# Side-chain replacements in a nanobody designed against a PTS sugar transporter

The starting design was a 119-residue nanobody (VHH) modelled against a PTS sugar transporter from Eubacteriales, possibly a single domain of that protein.

Target sequence: MREVYVNIGSVEKAKGLNGVLRKLEGDFDLVQGRATIDAKSFLGILSMDLSKSVKLIIHDSDSVDMTLLEEYMA

Starting design: QLQLVETGGGLVKPGGSLRLSCVVSGFTSNAPLMAWVRQAPGKELEWVSSIRLDTGITYYEDSVKGRFTISTDNAKNTLYLQMSSLKPEDTAVYYCARLEVTGKLRIYWGQGTQVTVSS

A model of the two together, with the target as the first chain:
Amino acid sequence: MREVYVNIGSVEKAKGLNGVLRKLEGDFDLVQGRATIDAKSFLGILSMDLSKSVKLIIHDSDSVDMTLLEEYMA
Amino acid sequence: QLQLVETGGGLVKPGGSLRLSCVVSGFTSNAPLMAWVRQAPGKELEWVSSIRLDTGITYYEDSVKGRFTISTDNAKNTLYLQMSSLKPEDTAVYYCARLEVTGKLRIYWGQGTQVTVSS
Repeated sequence: MREVYVNIGSVEKAKGLNGVLRKLEGDFDLVQGRATIDAKSFLGILSMDLSKSVKLIIHDSDSVDMTLLEEYMA
Repeated sequence: QLQLVETGGGLVKPGGSLRLSCVVSGFTSNAPLMAWVRQAPGKELEWVSSIRLDTGITYYEDSVKGRFTISTDNAKNTLYLQMSSLKPEDTAVYYCARLEVTGKLRIYWGQGTQVTVSS
């Protein structure tokens, strides 16, 4: 399990991040305050405050190519 | 019980307009977001538009931007989708969705309303 912070900031970046994660196997959560959402849910991503960074939890981190996420890293 | 009921669908020619309504009853809490999502026959659900209920900020899928307008009427507990310049590609069942976050995300769906755009 690995935790990283991401900057989303816009619908365009939300689509990008969601698209990358939906192609990967495993579970991905976004956490902001008390909210936890499945990052494969595009509507879920939009429910958060995108003006602030968001914590991404990668549950099966050994199987994930982290270079795919570099453009979203805070 | 939270219920969402969509109305306003129908058969319309290309270039036409429709206004979808979604009446929400049985509020349990404030939700951060409401949305319209559609499903064409044999296709996956496709997000169309959403509105943040706390700020009024609206979002649109690129293919509907400039043609569709999402809005709310809080006095009537109603979400709207004004659709203009309709295309055959807009043919789908349109669902109203309400997102609530009390820890985990919960999505409440309506039953859907059929929109058919055909000459």

Residues are numbered sequentially along each chain, not by an antibody scheme. The binder's framework residue Trp47 lay against a hydrophobic patch formed by target Val11, Phe42, Leu43 and Leu46. Around it, binder Leu33 (CDR1), Tyr59 (CDR2) and Leu99 (CDR3) met target Leu46, Val11 and Leu43, respectively.

CDR3 also followed a target strand, with binder Val101 on target Ala35, binder Leu105 on target Ile37, and a backbone hydrogen bond from binder Gly103 to target Thr36. Binder Arg52 (CDR2) hydrogen-bonded to the backbone of target Ser47 and Met48, and framework Glu61 formed a salt bridge with target Lys15.

All structures and binding changes described here are computational predictions, not experimental observations. Each round altered the best binder so far, called the template.

## Round 1: Arg52Gln/Tyr59Trp/Val101Leu

These replacements altered the arginine bonded to the target backbone and the residues on target Val11 and Ala35. The variant underperformed the starting design in silico. It had no reliable pose, so the cause was unclear.

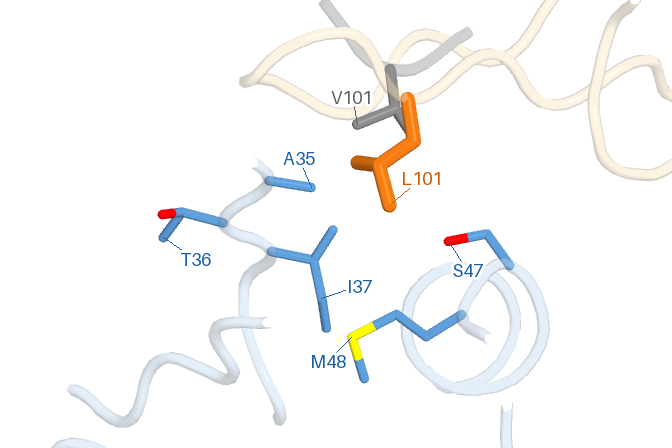
Val101Leu near target Ala35 and Ser47, with the old side chain gray, the new one orange and target residues blue. Each close-up shows one of several predicted models, with close polar atoms joined by dashes; some don't hold up in repeat predictions, and the text doesn't count them.

## Round 2: Pro32Ile/Arg52Glu/Thr58Pro

Binder Pro32 (CDR1) grazed target Ser47, Arg52 bonded to the backbone there, and Thr58 (CDR2) had no lasting contact. The variant was predicted to bind worse and could not be placed confidently. Glutamate cannot donate hydrogen bonds as arginine does, which may have contributed.

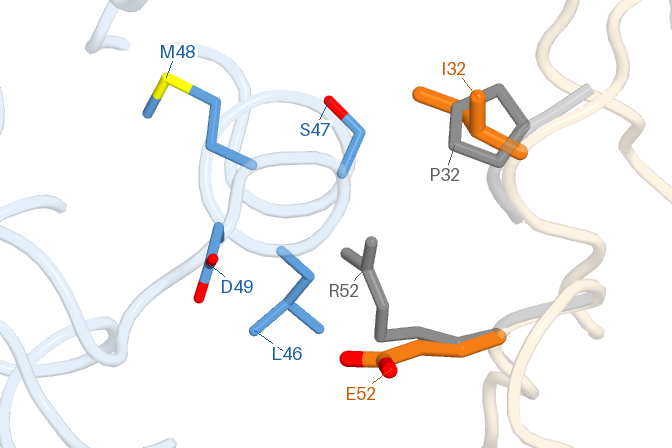
Arg52Glu and Pro32Ile laid onto the template's pose, beside target Leu46 to Asp49.

## Round 3: Pro32Val/Val101Leu/Gly103Met

Binder Pro32 lay at the edge of target Ser47, while Val101 and Gly103 held target Ala35 and Thr36. The result was a large predicted gain, and the variant became the template.

Binder Val32 and Leu101 both packed against target Ser47, the longer leucine still covering target Ala35, and Met103 kept the backbone bond. Binder Arg52 added a bond to the backbone of target Leu46, and binder Trp109 took over from Trp47 on target Leu43. Closer packing around target Ser47 plausibly helped, although no replacement was tested alone.

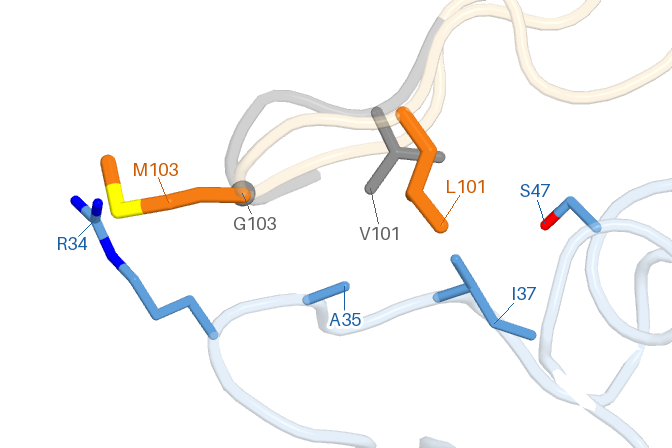
Val101Leu and Gly103Met with target Arg34, Ala35, Ile37 and Ser47.

## Round 4: Ala97Thr/Leu105Val/Ile107Tyr

In CDR3, Ala97 had no regular contact, Leu105 rested on target Ile37, and Ile107 brushed target Leu43. Predicted affinity fell. Binder Val105 still reached target Ile37 and Tyr107 hydrogen-bonded to target Ser41, but the bonds to the backbone of target Thr36 and Leu46 disappeared, as did a salt bridge from binder Lys65 to target Glu12. The new bond apparently did not compensate.

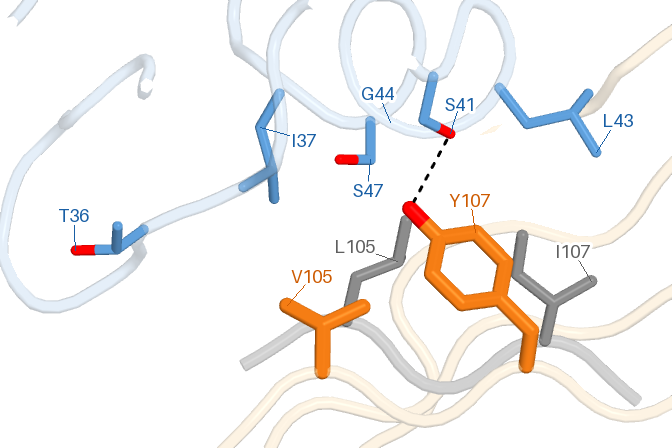
Leu105Val and Ile107Tyr near target Ile37, Ser41 and Leu43.

## Round 5: Lys104Arg

Binder Lys104 (CDR3) made only glancing contact with target Thr36. Predicted binding was essentially unchanged, and the template was kept. Arginine preserved both the positive charge and the marginal contact.

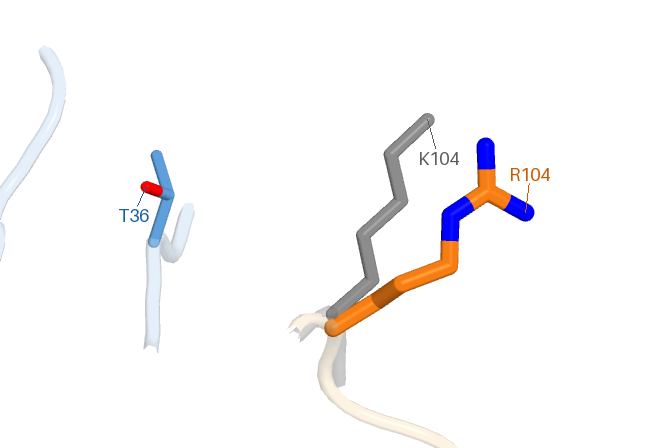
Lys104Arg beside target Thr36.

## Round 6: Val32Ile/Thr55Asp/Met103Gly

Binder Val32 sat on target Ser47 and Met103 bonded to target Thr36, whereas Thr55 (CDR2) had no stable partner. The variant was expected to be a weaker binder. Ile32 kept its contact, but Gly103 left the strand and binder Arg52 lost its bonds to target Leu46 and Ser47. Glycine's flexibility may have loosened the loop in this combination.

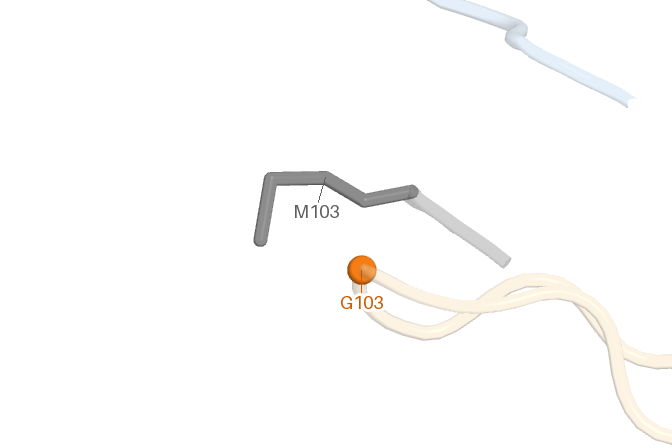
Met103Gly, with the template laid onto the variant's pose.

## Round 7: Val32Leu/Arg52Trp/Leu101Met

All three original residues contacted target Ser47, with Arg52 also bonding to the backbone on either side. A large predicted loss followed, and no dependable pose emerged. Bulky tryptophan probably could not reproduce arginine's bonds, though its effect was not isolated.

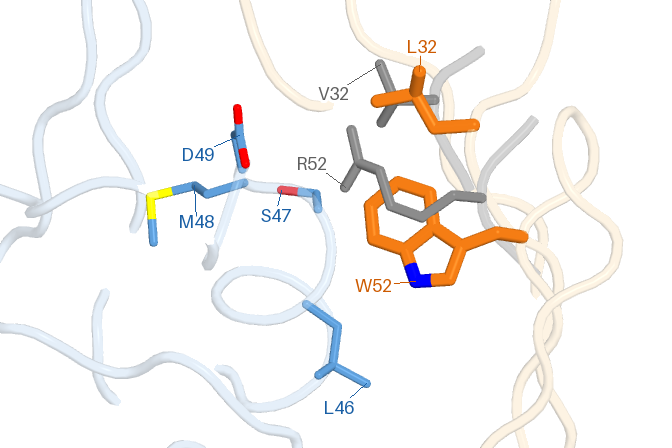
Arg52Trp and Val32Leu near target Leu46 to Asp49.

## Round 8: Val32Pro/Leu99Phe/Met103Gly

The binder positions on target Ser47 and Thr36 reverted to their starting residues, and Leu99, on target Leu43, became aromatic. The variant underperformed in silico. Phe99 reached both target Leu43 and Ser47, and Gly103 kept the backbone bond. However, Pro32 made no consistent contact and binder Arg52 lost its bond to target Leu46, which may have outweighed the added packing.

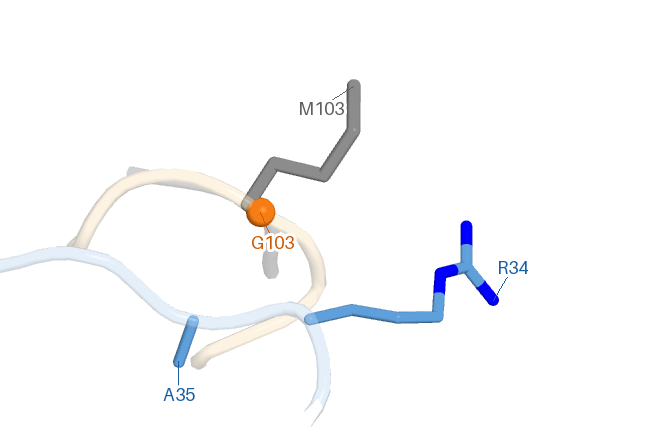
Met103Gly near target Arg34 and Ala35.

## Round 9: Leu101Arg

Binder Leu101 spanned target Ala35 and Ser47. With arginine there, the design was predicted to bind worse. Arg101 retained only the alanine contact. Although the binder's own Ala35 now met target Leu43, the bonds to target Thr36 and Leu46 and the salt bridge to target Glu12 were lost. This site seemed to suit a nonpolar side chain better than a long, charged one.

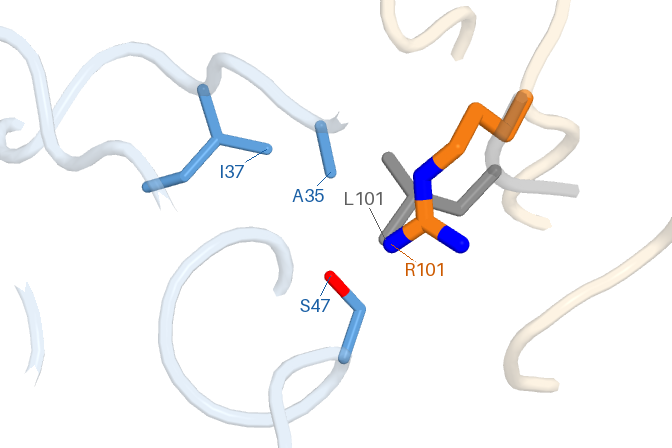
Leu101Arg with target Ala35, Ile37 and Ser47.

## Round 10: Val32Ile

This replacement added one carbon to the binder side chain resting on target Ser47. Predicted affinity fell sharply, and no reliable pose was found. Space there may be tight, but isoleucine was accommodated alongside other replacements in round 6, so simple crowding is an incomplete explanation.

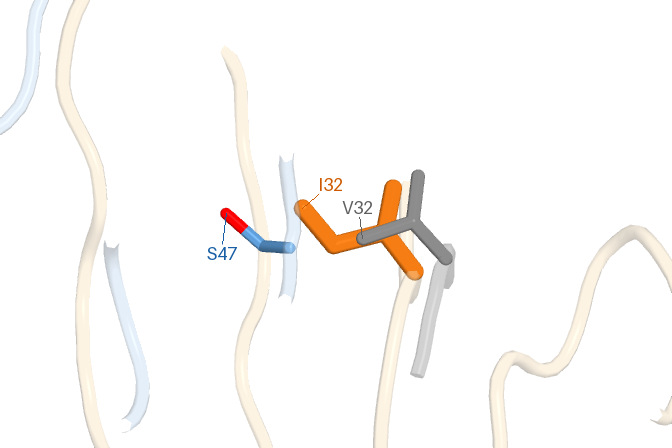
Val32Ile beside target Ser47.

## Round 11: Leu33Trp/Leu99Tyr/Ile107Gln

Binder Leu33 covered target Leu46, while Leu99 and, more loosely, Ile107 met target Leu43. The variant was expected to be a much weaker binder. Its placement was uncertain, but larger or more polar side chains may fit these target leucines poorly.

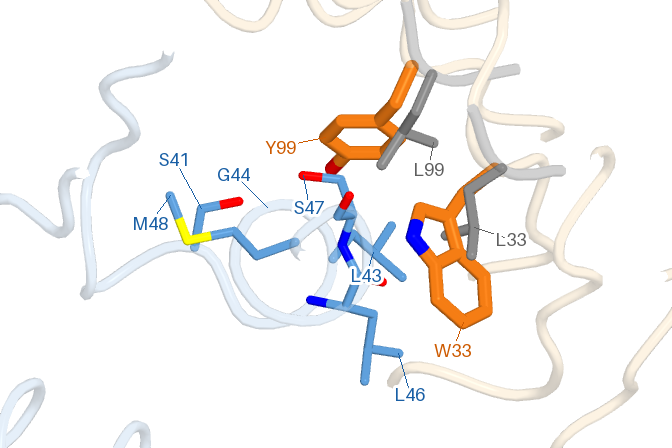
Leu33Trp and Leu99Tyr near target Leu43, Leu46 and Ser47.

## Round 12: Arg52Asp/Tyr59Phe/Leu105Gly

Binder Arg52 bonded to the backbone of target Leu46 to Met48, and Tyr59 and Leu105 lay on target Val11 and Ile37. The predicted loss was large, with no trustworthy pose. Removing arginine's hydrogen-bond donors and leucine's side chain could both have mattered.

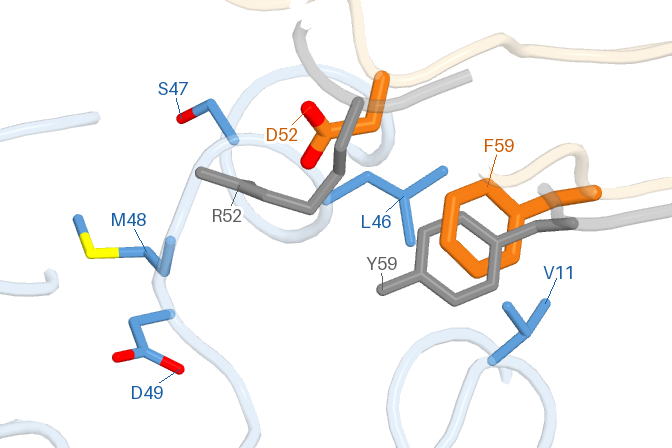
Arg52Asp and Tyr59Phe with target Val11 and Leu46 to Asp49.

## Round 13: Val32Tyr

An aromatic residue replaced the binder valine on target Ser47. The variant greatly underperformed in silico and could not be positioned with confidence. As in round 10, this suggested limited room for enlargement.

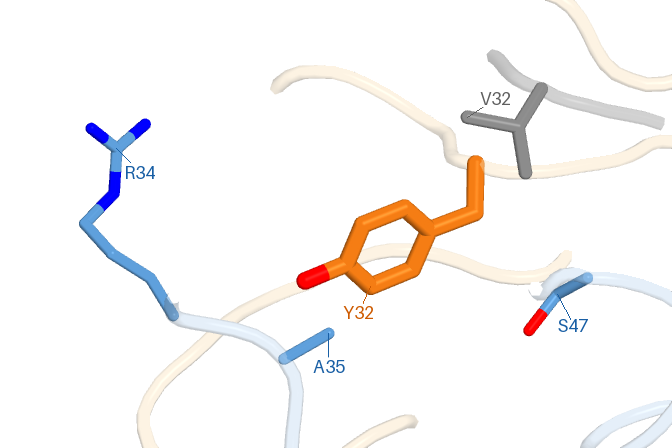
Val32Tyr near target Arg34, Ala35 and Ser47.

## Round 14: Leu33Arg/Leu101Phe/Thr102Gln

Binder Leu33 contacted target Leu46, Leu101 bridged target Ala35 and Ser47, and Thr102 skimmed target Arg34 and Ala35. The variant was predicted to bind far worse. No convincing pose was obtained, but a charge placed against the hydrophobic patch was one possible cause.

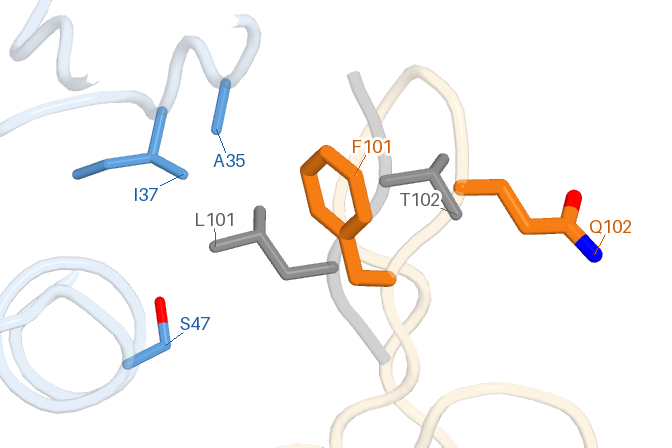
Leu101Phe and Thr102Gln laid onto the template's pose, near target Ala35, Ile37 and Ser47.

## Round 15: Arg52Glu/Thr102Arg/Met103Gly

Binder Arg52 and Met103 both bonded to the target backbone, and Thr102 lightly touched target Arg34 and Ala35. Predicted affinity fell steeply, leaving the pose unresolved. Glutamate would probably be a poor partner for backbone carbonyls and nearby target Asp49.

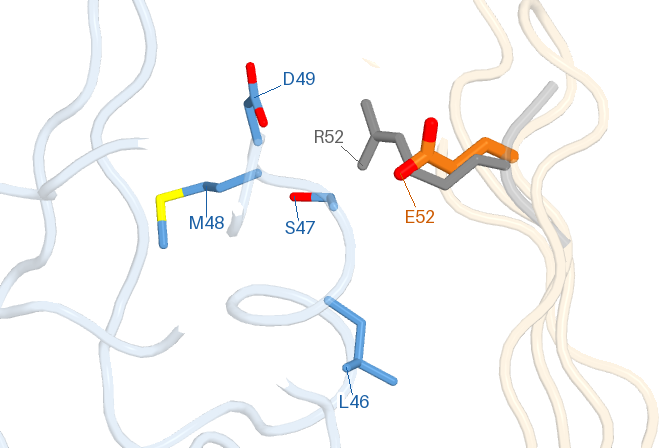
Arg52Glu beside target Leu46 to Asp49.

## Round 16: Tyr59Glu

Binder Tyr59 rested against target Val11. The glutamate variant outperformed the template in silico and replaced it. Glu59 kept that contact, presumably through its nonpolar stem. Elsewhere, binder Glu44 gained a salt bridge with target Arg22, while binder Lys65 lost its bridge to target Glu12. A small shift in seating may have helped, as the local contact did not explain the gain.

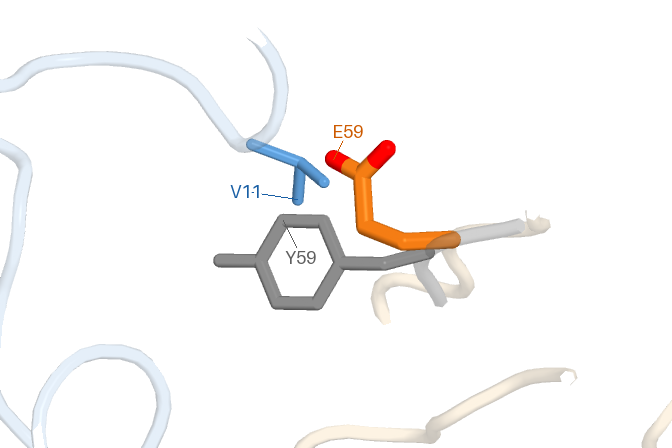
Tyr59Glu beside target Val11.

## Round 17: Arg52Leu/Thr102Arg/Met103Pro

Binder Arg52 held the backbone of target Leu46 to Met48, Thr102 grazed target Arg34 and Ala35, and Met103 bonded to target Thr36. The variant was expected to be a far weaker binder.

Binder Leu52 and Leu33 packed against target Ser47, but the arginine's bonds were gone, and neither Arg102 nor Pro103 held a contact. Binder Val32 left target Ser47, Leu101 left target Ala35, and the bridge to target Arg22 broke. Leucine has no polar side-chain group and proline no backbone NH, so both hydrogen-bonding sites probably suffered.

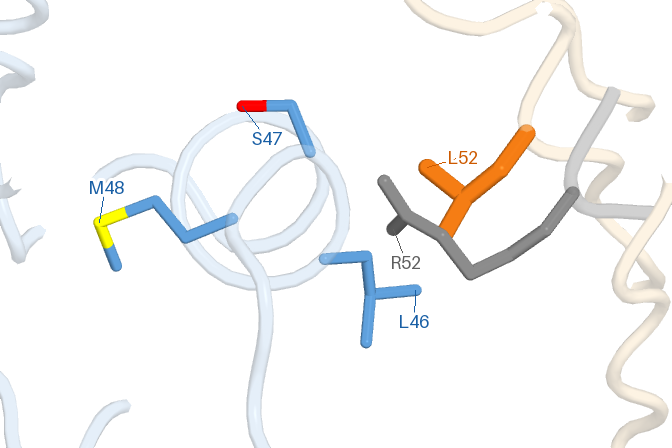
Arg52Leu with target Leu46, Ser47 and Met48.

## Round 18: Glu59Tyr/Leu101Pro/Met103Gly

Binder Glu59 met target Val11, Leu101 met target Ala35 and Ser47, and Met103 paired with target Thr36. This set produced a large predicted loss and no reliable placement. It undid round 16, and proline and glycine may also have reshaped CDR3.

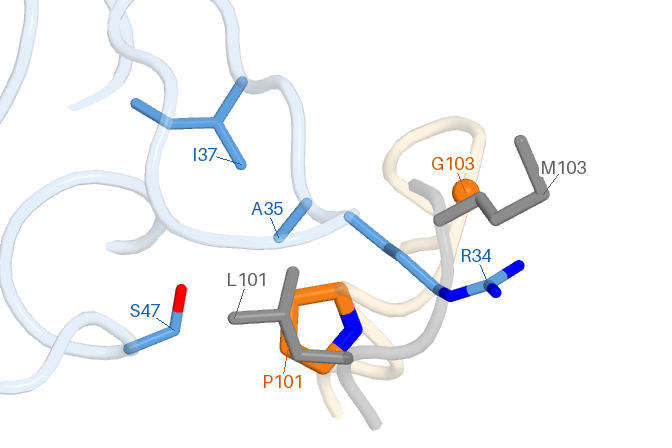
Met103Gly and Leu101Pro near target Arg34, Ala35, Ile37 and Ser47.

## Round 19: Asp54Ser/Lys104Arg/Arg106His

Binder Asp54 (CDR2) and Arg106 (CDR3) had no persistent contacts, and Lys104 just reached target Thr36. The variant was predicted to bind better and became the template. Arg104 now packed against target Thr36, while Ser54 and His106 remained without steady partners. Because Lys104Arg alone was neutral on an earlier template, the gain could not be assigned to it.

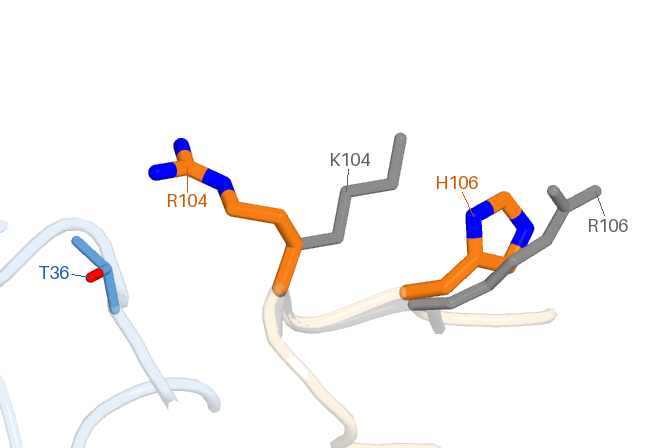
Lys104Arg and Arg106His with target Thr36.

## The final design

The round 19 variant was the best overall: QLQLVETGGGLVKPGGSLRLSCVVSGFTSNAVLMAWVRQAPGKELEWVSSIRLSTGITEYEDSVKGRFTISTDNAKNTLYLQMSSLKPEDTAVYYCARLELTMRLHIYWGQGTQVTVSS

It carried Pro32Val/Asp54Ser/Tyr59Glu/Val101Leu/Gly103Met/Lys104Arg/Arg106His and was predicted to bind far better than the starting design. Its interface was modelled with moderate confidence.

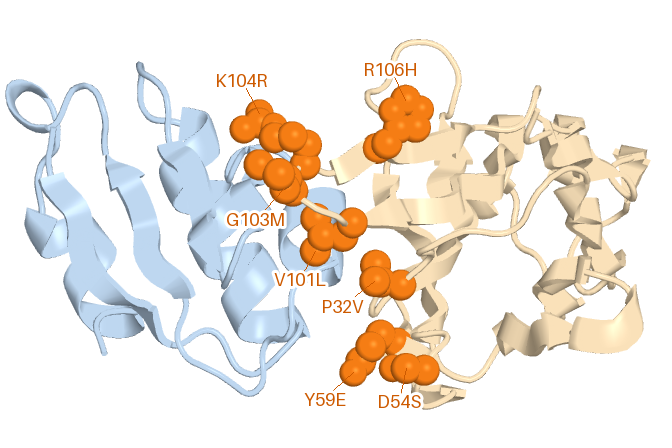
The final complex, with the target pale blue, the binder pale orange and side chains that differ from the start as orange spheres.

## What the predictions favor against this target

The predictions favored nonpolar cover for the target's helical patch: binder Trp47 on target Val11, Phe42 and Leu46, binder Leu33 on target Leu46, and binder Val37, Leu99, Ile107 and Trp109 around target Leu43. Nearby, binder Glu61 paired with target Lys15, and glutamate was preferred to tyrosine at binder position 59.

Around target Ser47, the favored binder residues were a compact valine at 32, a leucine at 101, and an arginine at 52, which finally bonded to the backbone of target Leu46 and Met48. At target Thr36, the best design combined a backbone bond from binder Met103 with packing from Arg104.

Single replacements argued against isoleucine or tyrosine at binder position 32 and arginine at 101. Predicted affinity also fell whenever binder Arg52, Leu33, Leu99 or Leu105 was replaced, or Met103 became glycine or proline. Those changes appear best avoided, although each was tested only alongside others.